# Reading the interface of a minibinder for a RinA-family activator

The target is a RinA-family phage transcriptional activator from Carnobacteriaceae, possibly a single domain of it: MEYNFKELEKMLAKYKWYLKESKLIELAIRNPMREVDENIGGGKSSNQHVDESTLRTLIKLDEDETLNKYLSIGFAIEKTYAELPQYLQEAMTEFYINRHGTYRGHAKRVSAKLNIDVSTLYRWREKIVNSFYNNLKENK

The starting design is a 73-residue minibinder: SDIEEFEKLLKELEELLKKRGLISGFEEFLKRLRKMMKEFPSGMFKKIIIGIVRAMIELLKKSEEKEKEKKNQ

Backbone model:
Amino acid sequence: MEYNFKELEKMLAKYKWYLKESKLIELAIRNPMREVDENIGGGKSSNQHVDESTLRTLIKLDEDETLNKYLSIGFAIEKTYAELPQYLQEAMTEFYINRHGTYRGHAKRVSAKLNIDVSTLYRWREKIVNSFYNNLKENK
Amino acid sequence: SDIEEFEKLLKELEELLKKRGLISGFEEFLKRLRKMMKEFPSGMFKKIIIGIVRAMIELLKKSEEKEKEKKNQ
């Protein structure tokens, strides 16, 4: 298996980060950086090098596969949420999506907020993670 | 609809990539985007995908315009 339970939980907790990073990639495509390697030989027009930097930005995006990875994970998280029953949607939101503070004591705080015991929350986490893993595999 | 808008934009992007000889480098990427848009309900990543395709189109069009200006000098 490509991912263990702990790794899948980390991915779920990073949903907002994947969303932000994907938006930053979109913005970078719209605003490519100015050429740094222009005028090596005292070139006549620096604007000509901007076109090559633009094309290299697109090629680097495809070669790095970072965007494809972030989109695949993000869609799998969204699909998981939409497919889960409401009580697991609430647990997913509280435990993963809207996580605050450190990991220490997080399960106790969330289980108290949901009015369930910690062992019940752990079983609910397992259901969420298993659904996410299945959706992530389907993206491949 | 969003799916119709996406397919229109994707076809335009494919044409621009073919012009530059880049389409083979992006075939797997575009195939994956189509699969995601077809299989998933509405969400925030759907809007990001549409925005990214638009951004790539804009970038390629700007690059073409700059190359035409350079060639005319």

The site is mostly helical. Binder helix 2 runs along target L55, L58, L67, L71 and F75. Helix 3 begins with F45 among target Y15, Y18, L19, L71, G74, F75 and E78, then continues past target I29 and R30 toward T54 and the loop around V50.

All structures and binding outcomes here are computational estimates, and none has been measured. Each candidate is built on and compared with the parent sequence, the best design so far.

## 1. F45Y and M56K

F45 sits in its largely hydrophobic pocket, and M56 touches target I29 and L58. Following these mutations, the binder is predicted to bind far less tightly. No reliable structure emerges, but burying a hydroxyl or a charge could be costly.

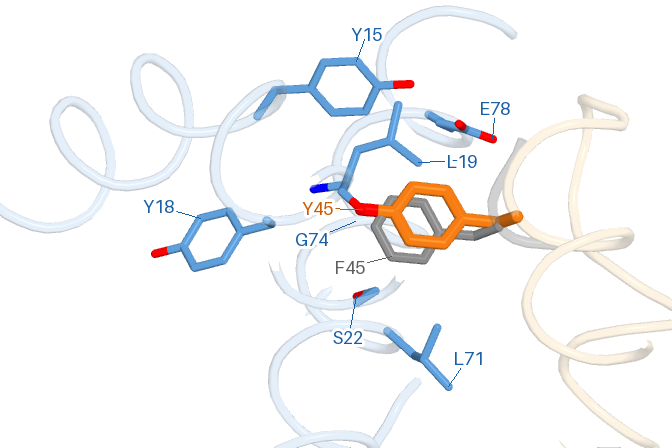
F45Y, with the old side chain gray, the new one orange, and target residues including Y15, Y18 and L71 blue. The close-ups each come from a single predicted structure, whose polar contacts are dashed; the text counts only contacts that most of the models share.

## 2. F40M and F45D

Loop residue F40 lies against target F75, K79 and N139, near the F45 pocket. Introduced into the binder, the pair gives a severely compromised predicted affinity. The complex cannot be modelled reliably; I suspect the carboxylate suits those hydrophobic walls poorly.

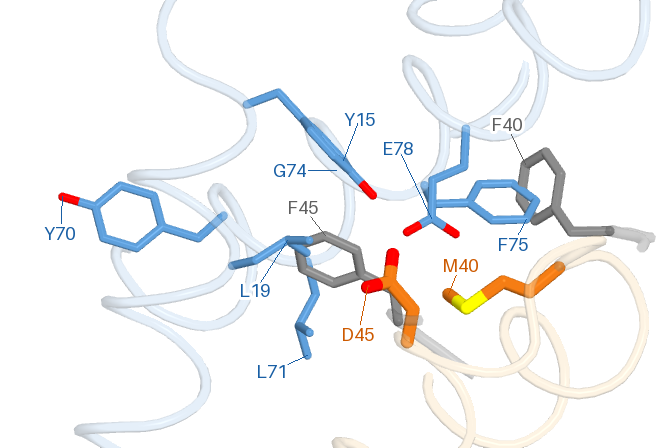
F45D and F40M, with target Y15, L19, L71 and F75.

## 3. K35R and F45M

K35 hydrogen-bonds to the backbone of target E138, while F45 reaches target Y15 and Y18. Judged against the parent sequence, this variant's modelled hold is neither firmer nor looser, so the parent stays. R35 finds no lasting partner. M45 loses the tyrosines but keeps the other pocket walls, suggesting that a flexible hydrophobe can serve here.

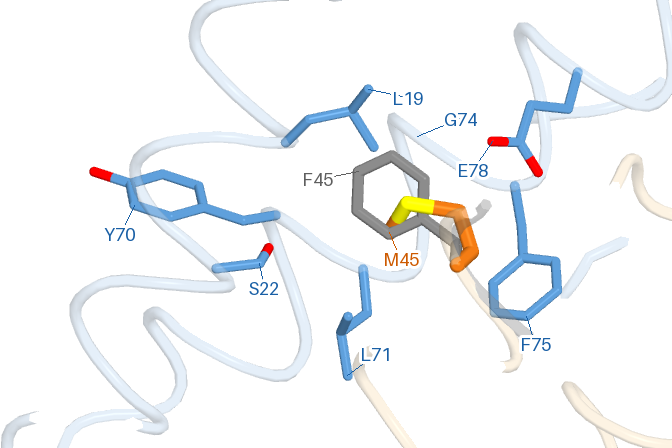
F45M, with target L19, L71, F75 and E78.

## 4. F29Y and M36Q

F29 touches target L67, and M36 covers target L71, S72 and F75. With both mutations, the binder is expected to bind less tightly. Y29 shifts to target D62, Q36 keeps only F75, and binder I52 also leaves L67. Lost hydrophobic packing is a plausible cause.

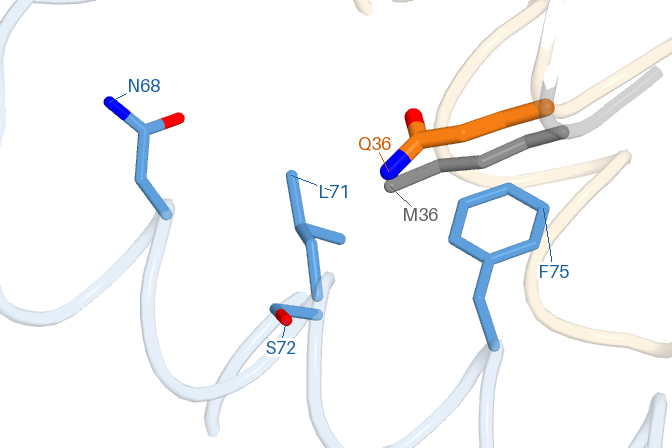
M36Q, with target N68, L71, S72 and F75.

## 5. R32Q and L59I

R32 rests on target N68, and L59 meets target I29, P32, T54 and L58. These mutations give a computed affinity that is conserved, and neither is kept. Q32 only grazes N68 and I59 loses P32, so those contacts seem to matter little.

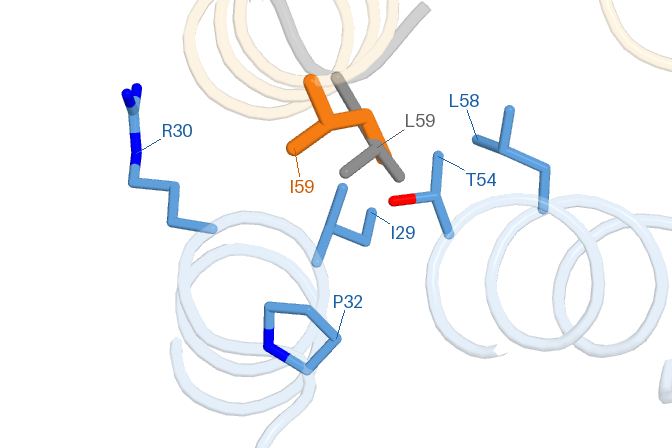
L59I, with target I29, P32, T54 and L58.

## 6. L22I, L33G and F45M

L22 contacts target L55, L33 brushes target L71, and F45 fills its pocket. Against the parent sequence, this candidate's predicted hold is looser. I22 merely skims target L58, G33 has no stable contact, and M45 again misses the tyrosines. Since candidate 3 tolerates F45M, I suspect the lost L55 contact or glycine destabilizing helix 2.

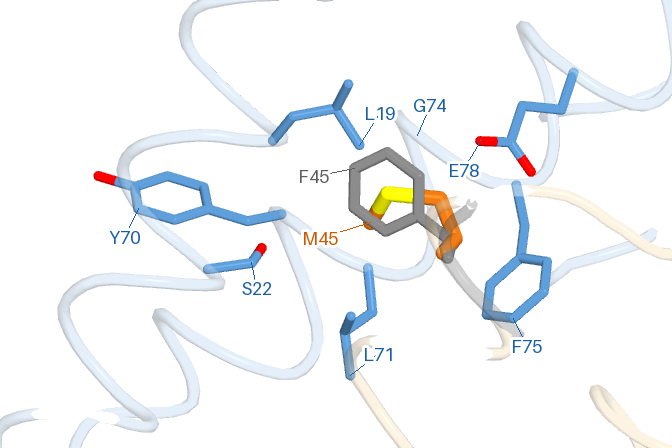
F45M, with target L19, S22, L71 and F75.

## 7. M36V and F45N

M36 and F45 both lean on target L71 and F75. Following these mutations, the binder is predicted to bind much less tightly. There is no trustworthy model to inspect, though a small polar asparagine would probably fill the pocket badly.

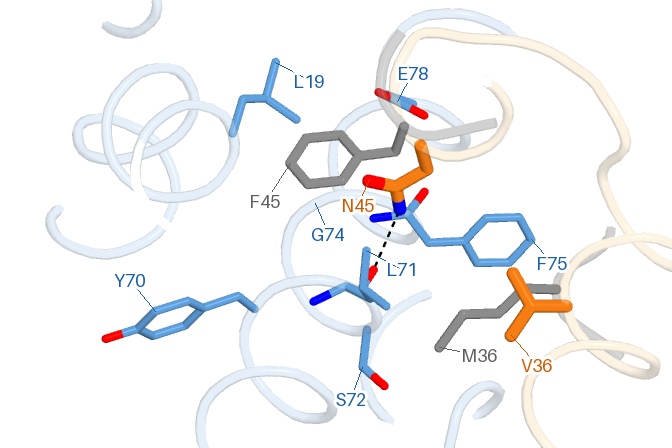
F45N and M36V, with target L19, L71, S72 and F75.

## 8. I48V and A55E

I48 touches target L19, S22 and K23, and A55 sits against target I29 and R30. Together the mutations give a compromised modelled affinity. V48 trades L19 and S22 for target L71, while E55 forms a salt bridge with R30 but loses I29. The ion pair apparently cannot make up for the disturbed packing.

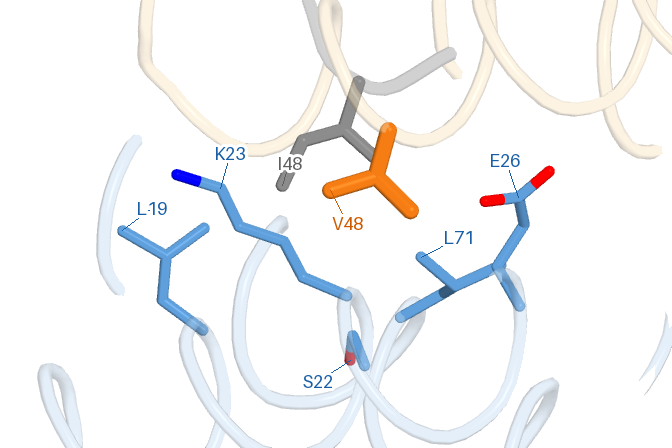
I48V, with target L19, S22, K23 and L71.

## 9. F29Y, F45M and E67D

F29 meets target L67, F45 occupies the pocket, and binder E67 lies against the like-charged target D51. Compared with the parent sequence, the variant's computed hold is looser. D67 disengages, M45 loses the tyrosines, and Y29 moves to target D62. As in candidate 4, target L67 loses both binder position 29 and I52, which casts suspicion on F29Y.

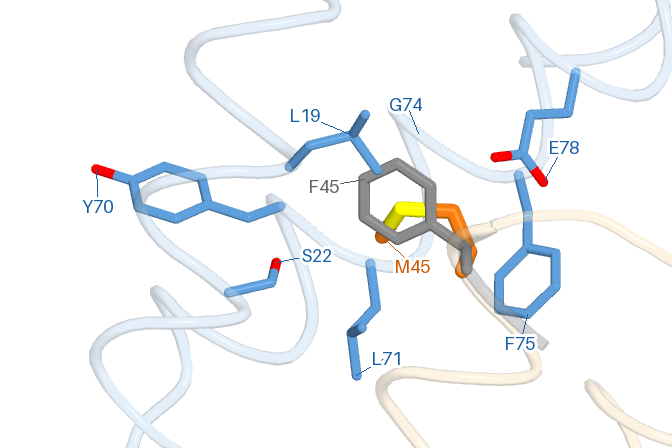
F45M, with target L19, L71, G74 and E78.

## 10. E39N and E64I

Neither binder glutamate has a persistent target contact. Following these mutations, the binder is predicted to bind more tightly, and it becomes the parent sequence. N39 grazes target K79, which binder P41 now touches, and I64 stays off the interface. These contacts do not readily explain the gain.

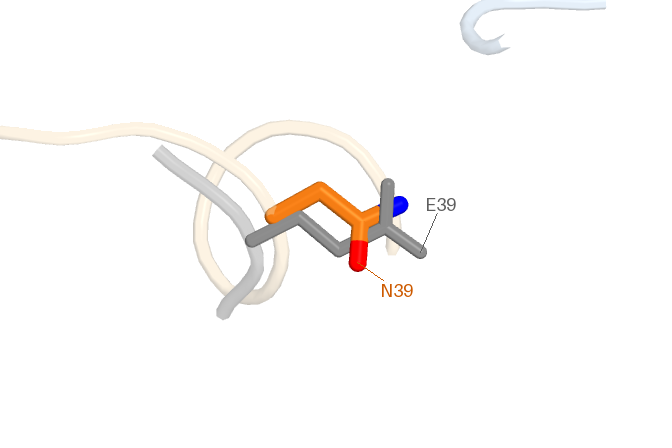
E39N, with no target residue close enough to draw.

## 11. R32M, M36N and K46A

In the new parent, R32 forms a salt bridge with target E65, M36 contacts target L71 and F75, and K46 brushes F75. The three mutations give an improved predicted affinity and are carried forward. M32 lies against target N68 and L71, N36 and A46 both meet F75, and binder N39 hydrogen-bonds to target K79. Methionine at 32 may take over the covering of L71 from position 36.

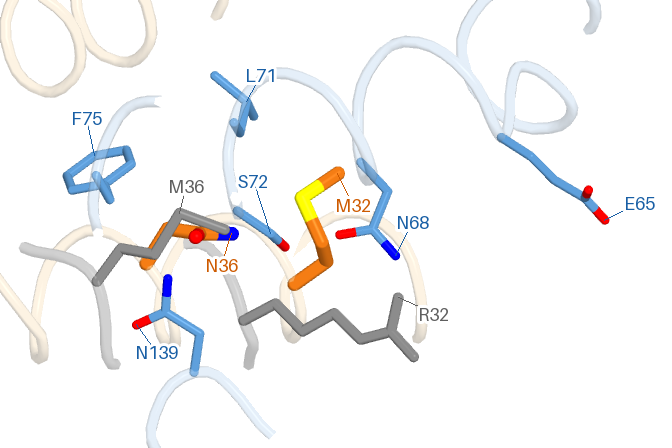
M36N and R32M, with target E65, N68, L71 and F75.

## 12. M37L and F40M

M37 lightly touches target F75, while F40 now spans target F75, E78, K79 and A82. Judged against the parent sequence, this variant's modelled hold is far looser. L37 makes no lasting contact, and M40 retains only F75. The ring's breadth probably matters, although M37L may contribute.

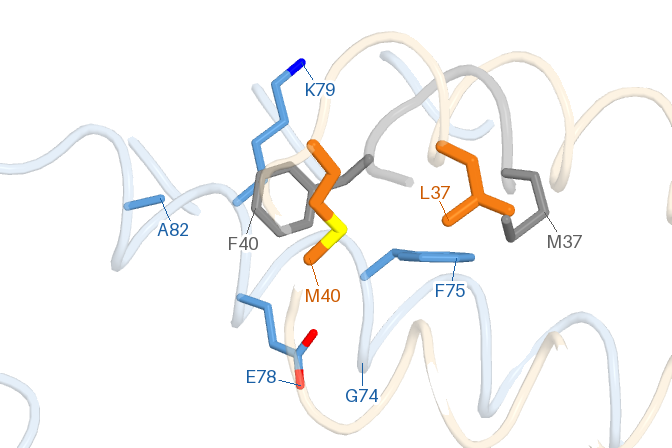
F40M and M37L, with target F75, E78, K79 and A82.

## 13. K35Q, F45S and I48K

K35 hydrogen-bonds to the backbone of target N139 and K140, while F45 and I48 share target L19 and S22. With these mutations, the binder is expected to bind far less tightly. Its placement is too uncertain to read, but serine likely leaves a cavity, with lysine adding a charge beside it.

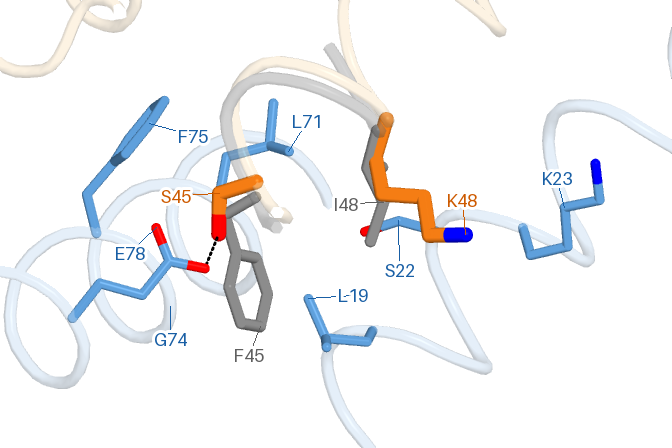
F45S and I48K, with target L19, S22, K23 and L71.

## 14. M32R, N36M and F40N

M32 touches target N68 and L71, N36 touches target F75, and F40 extends from F75 to target A82. The two reversions plus F40N give a compromised computed affinity. R32 hydrogen-bonds to N68 and M36 regains L71, but N40 loses target E78 and A82. Either the missing ring or the partial undoing of candidate 11 could be responsible.

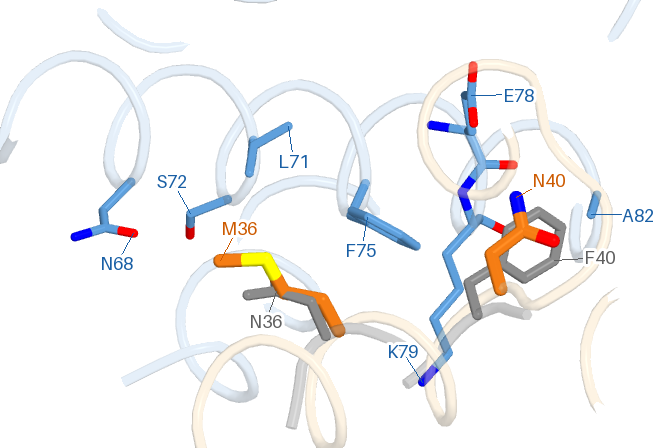
F40N and N36M, with target L71, F75, K79 and A82.

## 15. R20A and G25E

R20 lies against target H49 and V50, hydrogen-bonding to the H49 backbone, and G25 just reaches target D62. Against the parent sequence, this candidate's predicted hold is firmer, and both mutations are kept. The A20 backbone hydrogen-bonds to target N47, and E25 rests on target I59 despite the nearby charge of D62. Binder L22 also gains target L55, while N36 and S63 hydrogen-bond to target N139 and T54, respectively. A better overall seating may outweigh the repulsion.

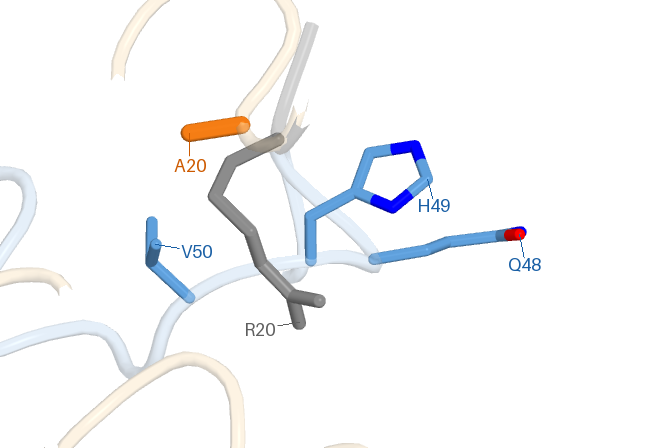
R20A, with target Q48, H49 and V50.

## 16. F26Y, M44N and F45W

F26 contacts target L58 and D62. M44 and F45 touch target L19, and both backbones hydrogen-bond to target E78. Following these mutations, the binder is predicted to bind much less tightly. Y26 adds hydrogen bonds to the target backbone and W45 bonds to target Y15 and E78, but W45 loses target F75, and both backbone bonds to E78 disappear. The larger indole may displace the start of helix 3.

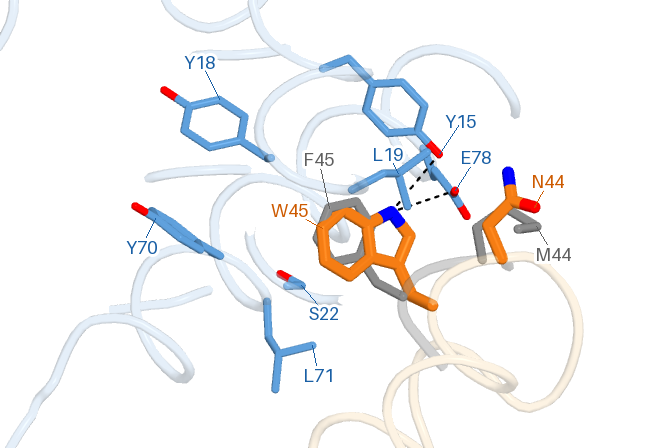
F45W and M44N, with target Y15, L19, Y70 and E78.

## 17. F40E, G51N and S63N

F40 covers target E78, K79 and A82, the G51 backbone bonds to target R30, and S63 bonds to target D51 and T54. Introduced together, the mutations give a compromised modelled affinity. Both asparagines preserve those hydrogen bonds, whereas E40 disengages, making the lost ring the likeliest cause.

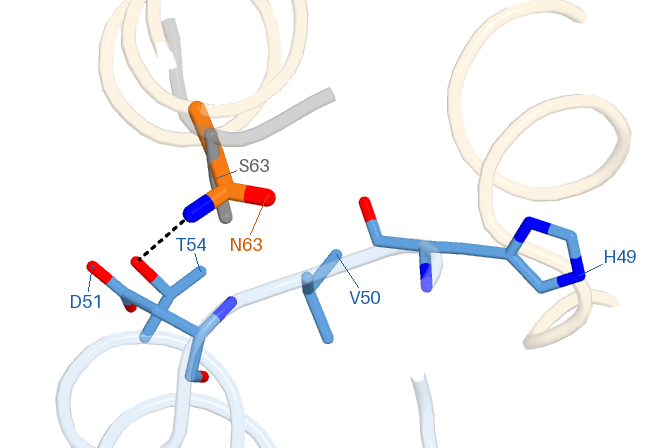
S63N, with target H49, V50, D51 and T54.

## 18. F29L and F45I

F29 sits on target L61 and L67, and F45 fills the pocket. Judged against the parent sequence, the variant's computed hold is far looser. L29 trades L67 for target D62, and I45 loses target Y15, Y18 and S22. The tolerated M45 has much the same contacts, so the cause may be isoleucine's branched shape, the loss of L67, or both.

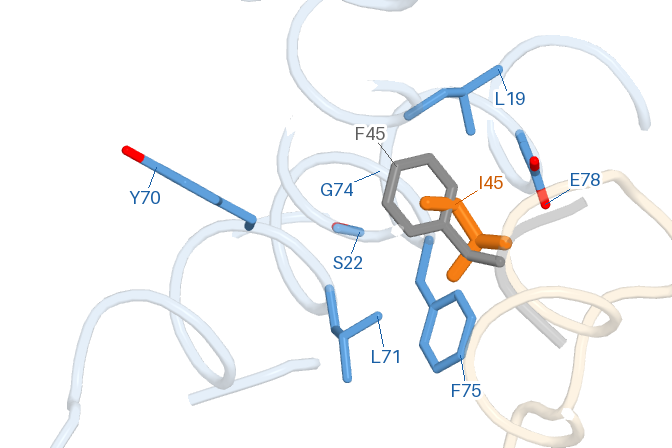
F45I, with target L19, L71, G74 and F75.

## The best design and what the target wants

Candidate 15 is the best overall, with far stronger predicted binding than the start. It carries R20A, G25E, R32M, M36N, E39N, K46A and E64I: SDIEEFEKLLKELEELLKKAGLISEFEEFLKMLRKNMKNFPSGMFAKIIIGIVRAMIELLKKSIEKEKEKKNQ

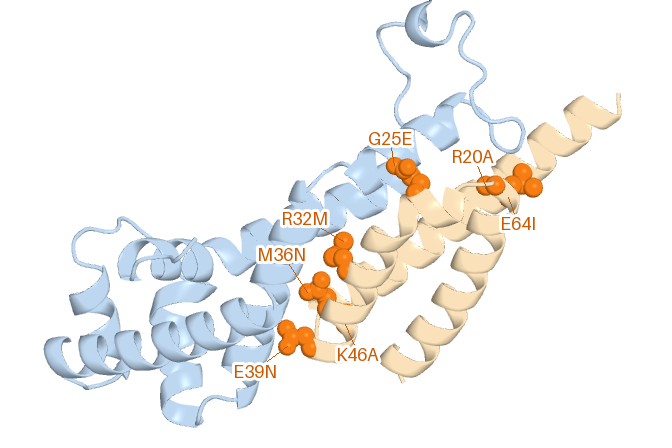
The final complex, with the target pale blue, the binder pale orange, and side chains that differ from the start as orange spheres.

The predictions favor an interface carried by phenylalanines: binder F45 in the pocket around target L19, L71 and F75, F40 across target E78, K79 and A82, and F29 on target L61 and L67. Binder I48, I49, I52, M56 and L59 extend the hydrophobic surface, while backbone hydrogen bonds tie positions 44 and 45 to target E78. Around this core, the favored binder has methionine at 32, asparagines at 36 and 39, alanines at 20 and 46, and glutamate at 25. These mutations arrive in groups, so none earns the credit alone.

The predictions argue against polar, charged, branched or oversized residues at binder position 45, where only methionine appears as a tolerated substitute. They also discourage giving up the ring at 40 or drawing position 29 away from target L67. In these models, new hydrogen bonds and salt bridges do not make up for disrupting the hydrophobic core.